Scientist: The target is ribosomal protein S18-alanine N-acetyltransferase from Gemmatimonadota.

Target sequence: MAAAEGVAPATVRAMRPADLDAVMLIERRSFTAPWEESTFRGLMRRPSAALLVAEFEDELAGYSVMWFAADEGELGDIAVTPERRGTGVGRLLLRESIAVAVSRGTRALYLEVRETNEVARRLYATFGFAVVGVRKLYYTEPVEDAIVMKLALQDEVR

Starting binder: QIDSEQFHVRPKHLLYVLMFDKDGKYVPYVILSDRFYERFKAKYGDKYRLEVYNSEEFKELEAQ

Predicted complex (target, then binder):
Amino acid sequence: MAAAEGVAPATVRAMRPADLDAVMLIERRSFTAPWEESTFRGLMRRPSAALLVAEFEDELAGYSVMWFAADEGELGDIAVTPERRGTGVGRLLLRESIAVAVSRGTRALYLEVRETNEVARRLYATFGFAVVGVRKLYYTEPVEDAIVMKLALQDEVR
Amino acid sequence: QIDSEQFHVRPKHLLYVLMFDKDGKYVPYVILSDRFYERFKAKYGDKYRLEVYNSEEFKELEAQ
């Protein structure tokens, strides 16, 4: 789309404390049981965590949260502001999150998703996540199984 | 459009894990989901002694 010269693509960077008001707005609009701001602050202070934001025209469009231990990682949260959903921000965030996991030497990245969330499951599959387990009745409100997905990040994947 | 509706992953619980190596030296804590802790413990529990706290317990611990 070369004709849209006034529109810059979204970019991804590390989350900063100044982002938290905007993060919390998206978090509250995205989840019925949102995390507290203090959870994000605690994670940002841990070397074992990586928190990213996506910006569009100097406004926060989304964020992701990962944590790592030994040679494994988990994608614990990813969300896109409602106004920017369906514009590729989620895919960009996921791609950049995976790049960060790779740069950390992570050999496997895991996530858990509600069984009925077929849109998310298909998206994760397009990045190479495969189902490796089910946690029966893991989620509440409503009660639902969790699908566990894994992305292998070792050299054989490259 | 796959990323247009719901992109939400969320572990049920976050755990705060204080880790001590086999000499008893403290390694800075990590924050993990309950599922990730189960895998971590199964794979690395012989390397570390682990003390596990939920968010509320850890908040109280830090306040001391």

Colleague: The structures and binding effects here, however plausible, are computed rather than measured.

Scientist: The first mutant combines H8W and I31Q. The binder's loop residue H8 touches the target's F31, and its strand residue I31 rests against the target's L43 and R46. What happens to the bound state?

Colleague: It is predicted to be destabilised, so the starting design stays. The mutant has no reliable bound arrangement, which leaves its contacts unknown, and neither swap can be blamed alone.

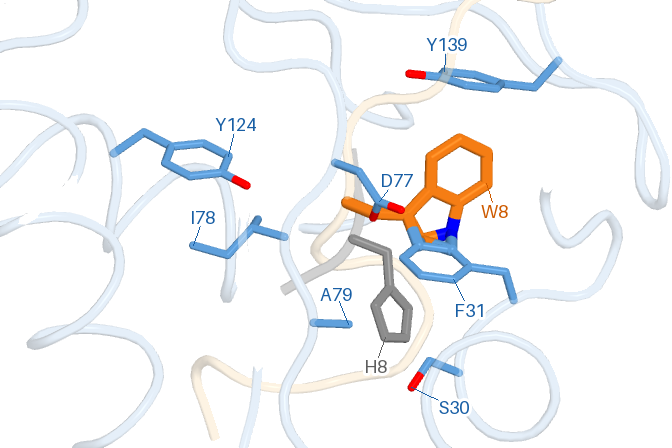
H8W near the target's F31, D77 and Y139, with the old side chain gray, the new one orange and target residues blue. Throughout, dashed lines are the polar contacts of just the one model drawn; the text follows the consensus of the predictions, so the two can differ.

Scientist: The binder's loop residue R10 forms a salt bridge with the target's E27, lies against F31, W35 and D77, and hydrogen-bonds to A33 and Y139. Is R10K bad news for binding?

Colleague: No, predicted binding rises, and this becomes the current lead. Lysine keeps those contacts except the Y139 bond, while the binder's V9 gains the target's V113 and Y139. Perhaps the slimmer side chain lets the loop settle better.

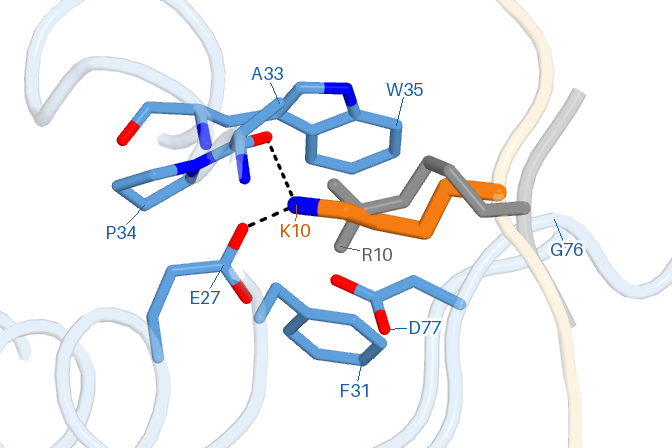
R10K with the target's E27, F31, W35 and D77.

Scientist: Next come F7M and K10S together. In that loop, F7 touches the target's G90 and L123 and bonds through its backbone to Y124, while K10 pairs with E27. Improvement or regression?

Colleague: A predicted improvement, and both swaps carry forward. The binder shifts position. M7 nestles among the target's L75 to I78, E112, V113 and Y124, bonding backbone to backbone with I78. S10 moves to the target's Y138 and Y139, and the binder's H8 takes over E27 and A33. The loop seems to find a better fit, though the credit can't be divided.

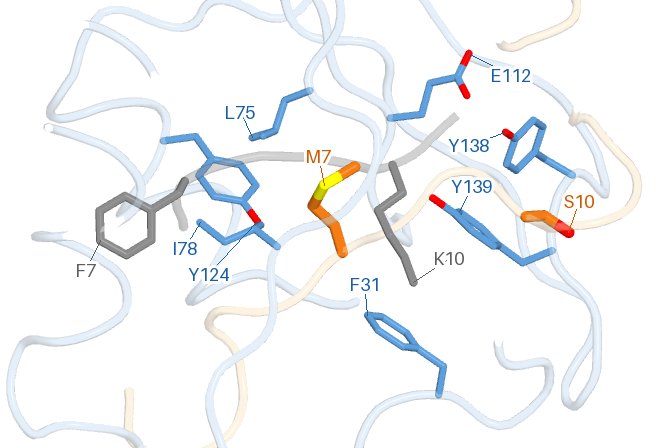
F7M and K10S with the target's I78, Y124, Y138 and Y139, the old binder laid onto the new pose.

Scientist: The binder's loop residue E5 touches the target's V80 and G90 and hydrogen-bonds to G86 and Y124. Is the E5N mutant a weaker or stronger partner?

Colleague: Apparently neither, in the predictions, so E5 stays. Asparagine trades those contacts for the target's V119, suggesting that they are dispensable.

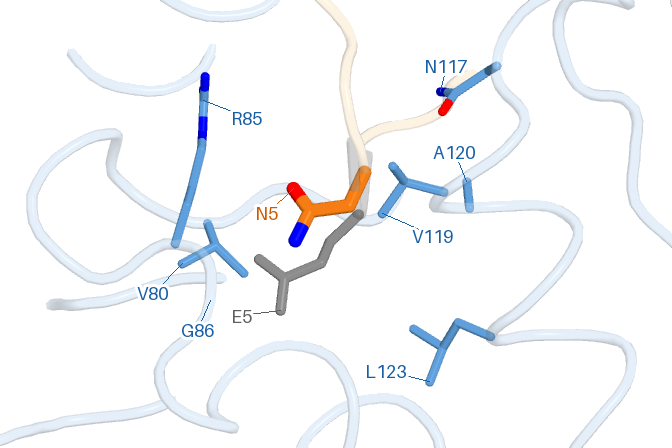
E5N with the target's V80, G86 and V119.

Scientist: K43, in the binder's first helix, rests against the target's A70. Is K43E expected to enhance or reduce affinity?

Colleague: It is expected to enhance it, and joins the current lead. Glutamate still just touches A70, but the binder's R39 leaves the target's Y110 and forms a salt bridge with D71. The benefit may be indirect, through that repositioned arginine.

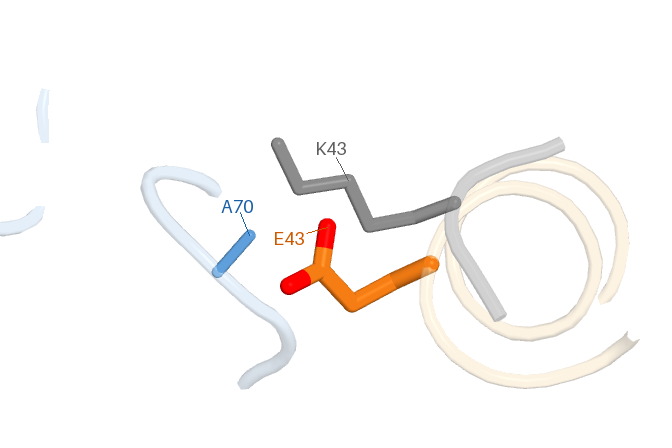
K43E beside the target's A70.

Scientist: In the same helix, D34 has a salt bridge with the target's R135. How does D34F affect the bound state?

Colleague: The modelled complex is destabilised, so the swap is dropped. Phenylalanine finds no lasting contact with the target, and losing the charge pair is the likely cost.

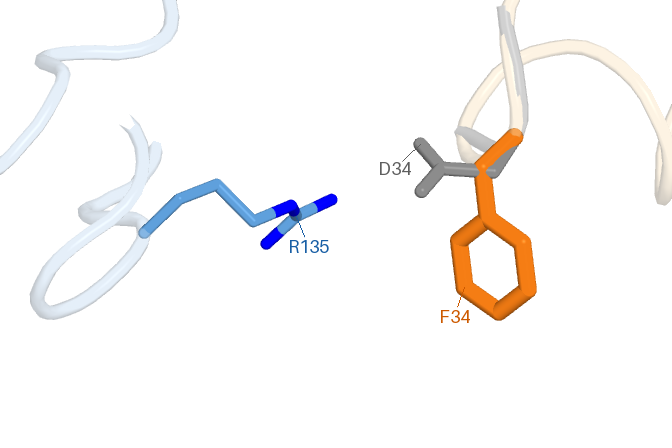
D34F near the target's R135.

Scientist: And D34Q, which puts a polar amide opposite the target's R135? Does binding suffer?

Colleague: Yes, predicted binding falls, and D34 stays. Glutamine only grazes R135. Both replacements also cost the binder's S10 its backbone bond to the target's Y138. Polarity alone seems insufficient here without the negative charge.

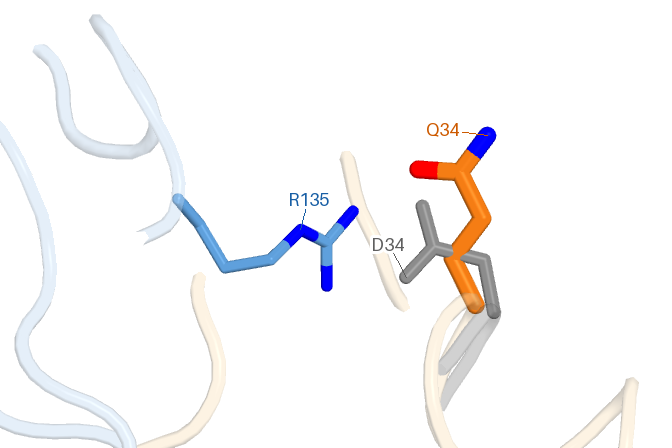
D34Q near the target's R135.

Scientist: Now H8Y with L32Y. The binder's H8 hydrogen-bonds to the target's E27, A33 and Y139, amid F31, P34, W35 and D77. Its strand residue L32 touches the target's W67. Is this a step up or down from the current lead?

Colleague: A large predicted step down, and neither is kept. Y32 still meets W67. Y8 retains F31, D77 and Y139 but loses the bonds to E27 and A33, and the binder's M7 loses some packing. Tyrosine may fit the histidine's site poorly, though L32Y could contribute.

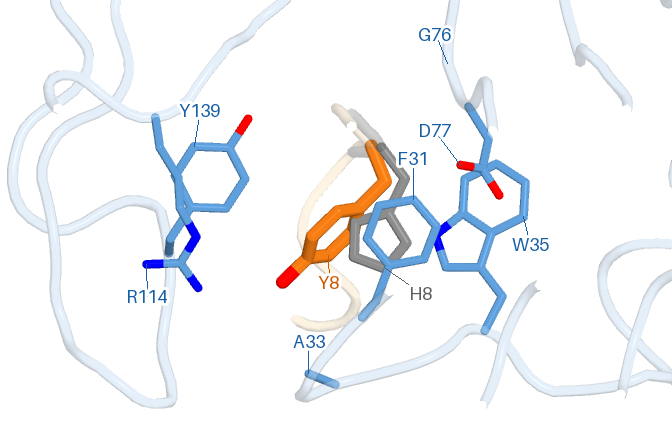
H8Y with the target's F31, A33, D77 and Y139.

Scientist: P28, on the binder's second strand, only brushes the target's R46. Does P28D make a weaker or stronger partner?

Colleague: Stronger, the predictions suggest, and it becomes the current lead. Aspartate forms salt bridges with the target's R45 and R46, and the binder's Y29 gains a hydrogen bond to R45. An acid probably suits this positively charged patch.

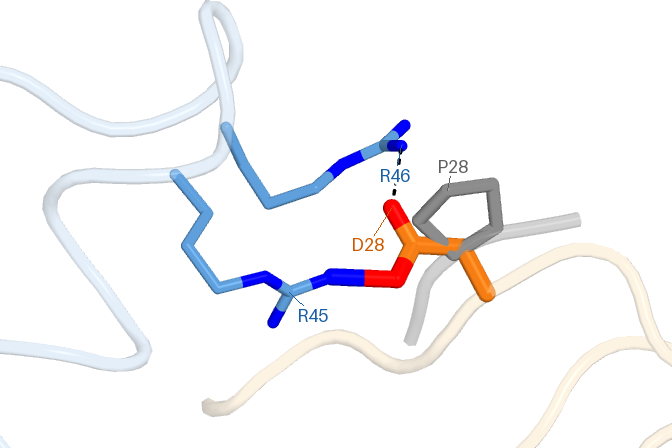
P28D with the target's R45 and R46.

Scientist: The binder's helix residue R35 pairs with the target's E74 and E112 and leans on Y110. What is R35K expected to do to affinity?

Colleague: No real change is expected, so R35 stays. Lysine loses both salt bridges and touches the target's V148 instead. The contacts don't readily explain that tolerance, though the positive charge is preserved.

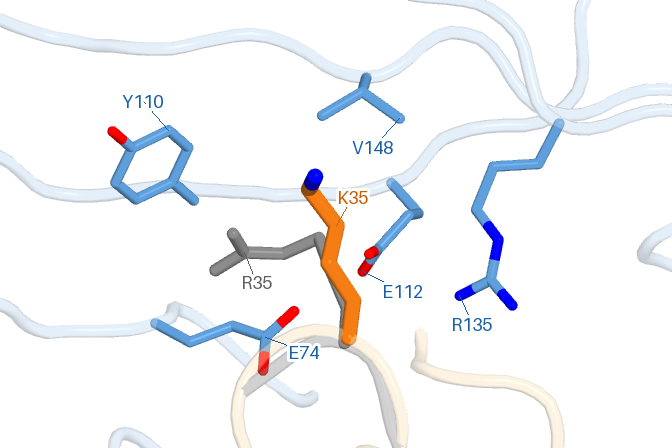
R35K with the target's E74, E112 and V148.

Scientist: Back to the binder's H8, bonded to the target's E27, A33 and Y139. What does H8F alone do to the bound state?

Colleague: It is strongly destabilised in the model, and H8 stays. The binder shifts, and phenylalanine keeps only the target's F31. Its ring cannot make histidine's hydrogen bonds, which probably anchor the loop. That also fits the mutants containing H8W and H8Y.

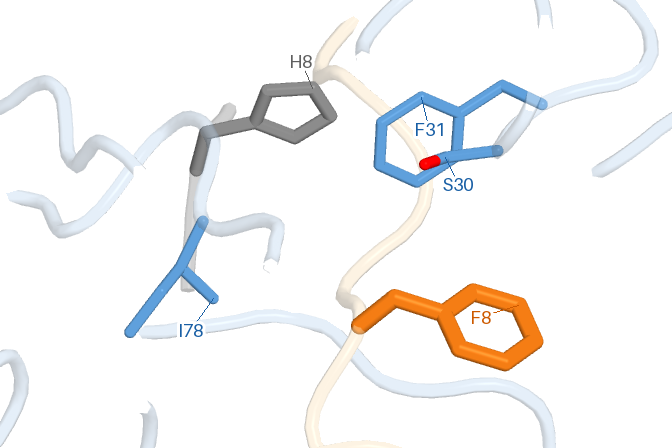
H8F with the target's S30, F31 and I78, the old binder laid onto the new pose.

Scientist: The binder's L32 sits against the target's W67. Is L32V bad for binding?

Colleague: No, it's predicted to be neutral, and L32 stays. Valine still reaches W67, so a smaller hydrophobic side chain seems sufficient.

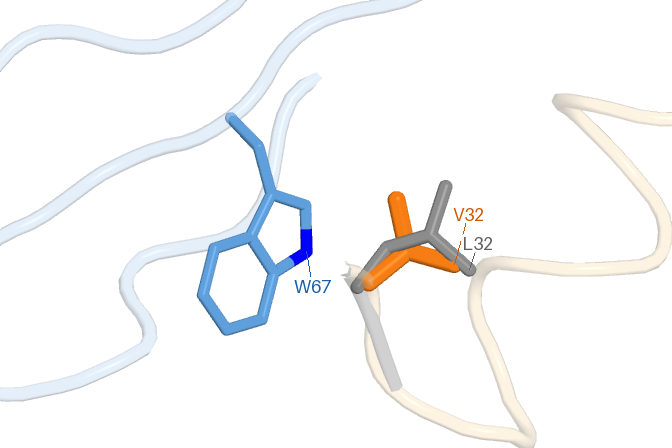
L32V beside the target's W67.

Scientist: L14, on the binder's first strand, touches the target's W35. Is L14M an improvement or a regression?

Colleague: A predicted regression, so it is discarded. Methionine keeps W35 and adds the target's W67, while the binder's Y29 loses its packing against the target's R45. The contacts give no clear explanation, but touching more of the target evidently doesn't guarantee a gain.

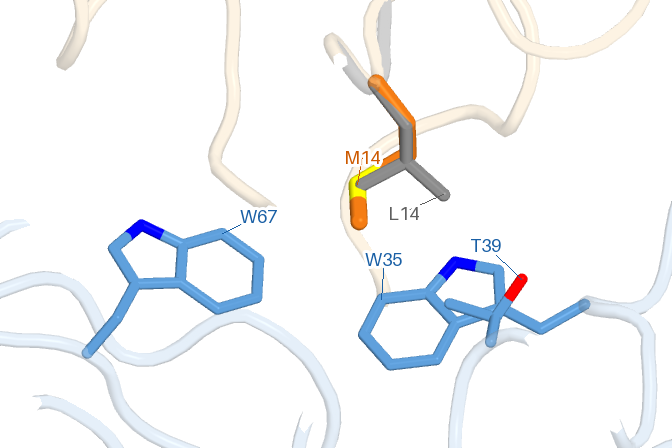
L14M with the target's W35, T39 and W67.

Scientist: The binder's helix residue F36 covers the target's W67 to A69 and E72 to E74. Is the F36H mutant weaker or stronger?

Colleague: Much weaker, as modelled, so F36 stays. Histidine loses F68 and E72. A smaller, more polar ring probably covers this stretch of target strands less well.

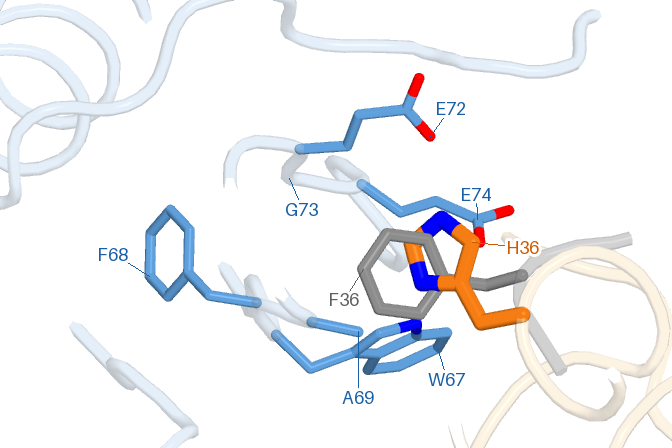
F36H with the target's W67, F68, A69 and E72.

Scientist: Now V9E with R35K. The binder's loop residue V9 lies against the target's W67 and G76, with backbone bonds to W35 and G76, while R35 pairs with E74 and E112. Is the combination expected to enhance or reduce affinity?

Colleague: A sharp reduction is expected, and neither is kept. K35 holds both salt bridges this time. E9 keeps valine's contacts and bonds to the target's Y138, but brings its negative charge close to E74 and E112. Since R35K alone is neutral, that repulsion is the likely cause.

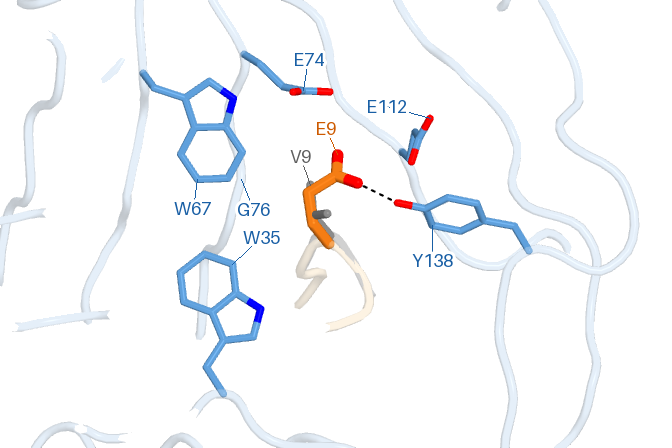
V9E with the target's W67, E74, E112 and Y138.

Scientist: The binder's loop residue H13 rests on the target's Y138 and hydrogen-bonds to its backbone. How does the bound state respond to H13F?

Colleague: Its predicted stability is about the same, so H13 stays. Phenylalanine keeps the packing without the bond, suggesting that a ring is enough here.

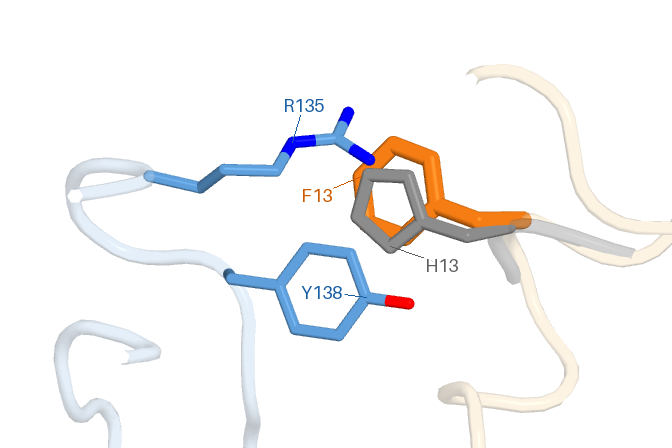
H13F with the target's R135 and Y138.

Scientist: In the same loop, P11 sits against the target's A33 and W35. Does P11G hurt binding?

Colleague: Yes, predicted binding drops steeply, and P11 stays. Glycine hardly reaches W35, and the binder's S4 and E5 lose bonds to the target's N117 and G86. Proline probably supplies both a nonpolar surface and stiffness to the loop.

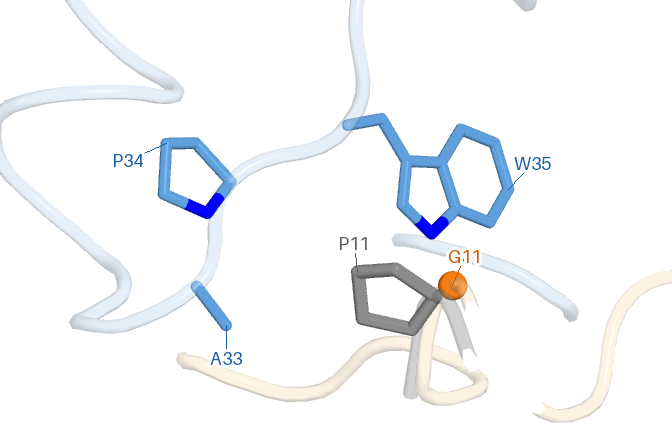
P11G with the target's A33, P34 and W35.

Scientist: The binder's E5 now touches the target's V80 and R85 and bonds to the backbone of G86 and G90. Does E5F improve on the current lead or fall behind?

Colleague: Neither; it is predicted to be on par, and E5 stays. Phenylalanine settles among the target's I78, L94, A120, L123 and Y124, while the binder's Q6 loses its bond to the target's R85. The new hydrophobic packing may merely offset the lost polar contacts.

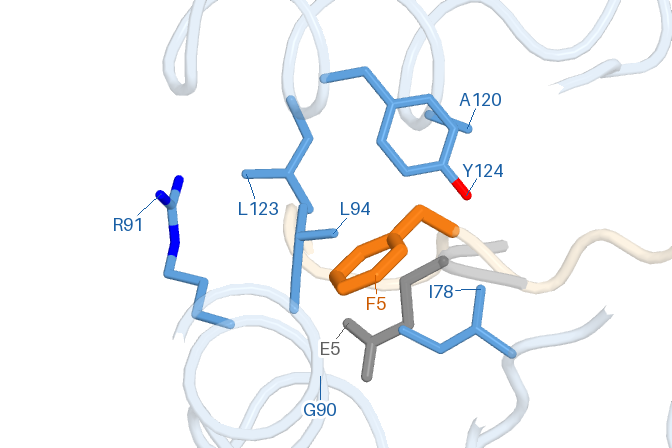
E5F with the target's I78, L94, L123 and Y124.

Scientist: Consider V9W with K59D. The binder's V9 lies against the target's W67 and G76, and K59, in its second helix, has a salt bridge with the target's E36. Weaker or stronger?

Colleague: Far weaker in the predictions, so both are dropped. W9 keeps the backbone bonds and reaches the target's E74, L75 and E112, but the binder's S10, K12 and H13 lose contacts around the target's Y138 to T140. D59 loses the salt bridge and finds no replacement. Crowding, the charge reversal or both could be responsible.

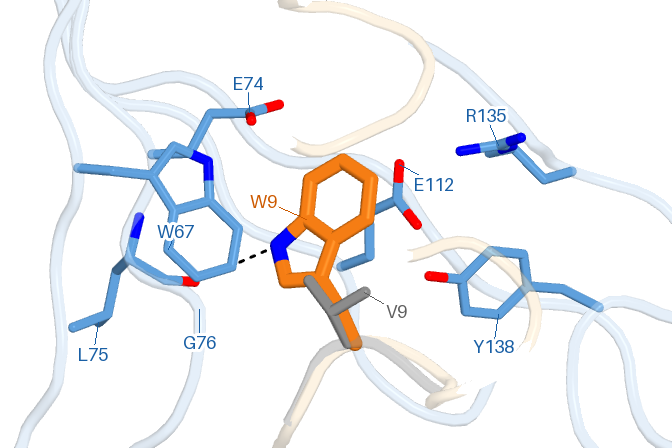
V9W with the target's W67, E74, L75 and E112.

Scientist: Which design is best overall?

Colleague: The one carrying F7M, R10S, P28D and K43E. It is predicted to bind far better than the start, with a confidently modelled interface.

Final binder: QIDSEQMHVSPKHLLYVLMFDKDGKYVDYVILSDRFYERFKAEYGDKYRLEVYNSEEFKELEAQ

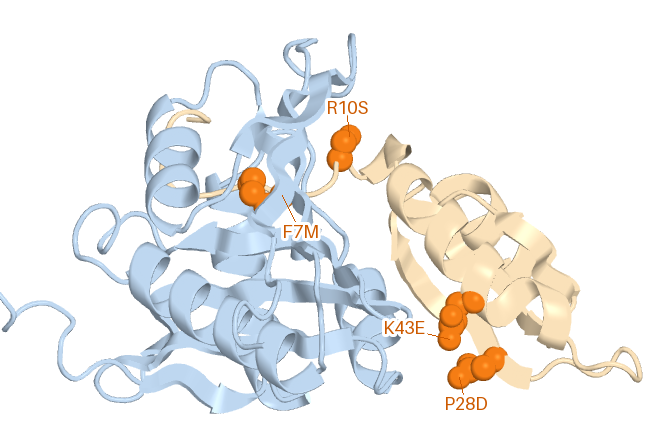
The whole final complex, with the target pale blue, the binder pale orange and side chains that differ from the start as orange spheres.

Scientist: So what does this target want from a binder?

Colleague: The predictions favor a closely fitted loop. It has histidine at binder position 8, bonding to the target's E27 and A33, a compact, uncharged valine at 9, and proline at 11 against the target's W35. Methionine at 7 and serine at 10 are favored as a pair.

Beyond the loop, they favor phenylalanine at 36 over the target's W67 to E74 stretch, and leucine over methionine at 14. Acids suit position 28, facing the target's R45 and R46, and position 34, facing R135. Glutamate at 43 seems to help indirectly. Binder positions 5, 13, 32 and 35 tolerate the single swaps tried.

They argue against replacing H8 with a larger ring, loosening the loop with glycine at 11, making position 36 polar, removing the charge at 34, or placing an acid at 9 beside the target's E74 and E112.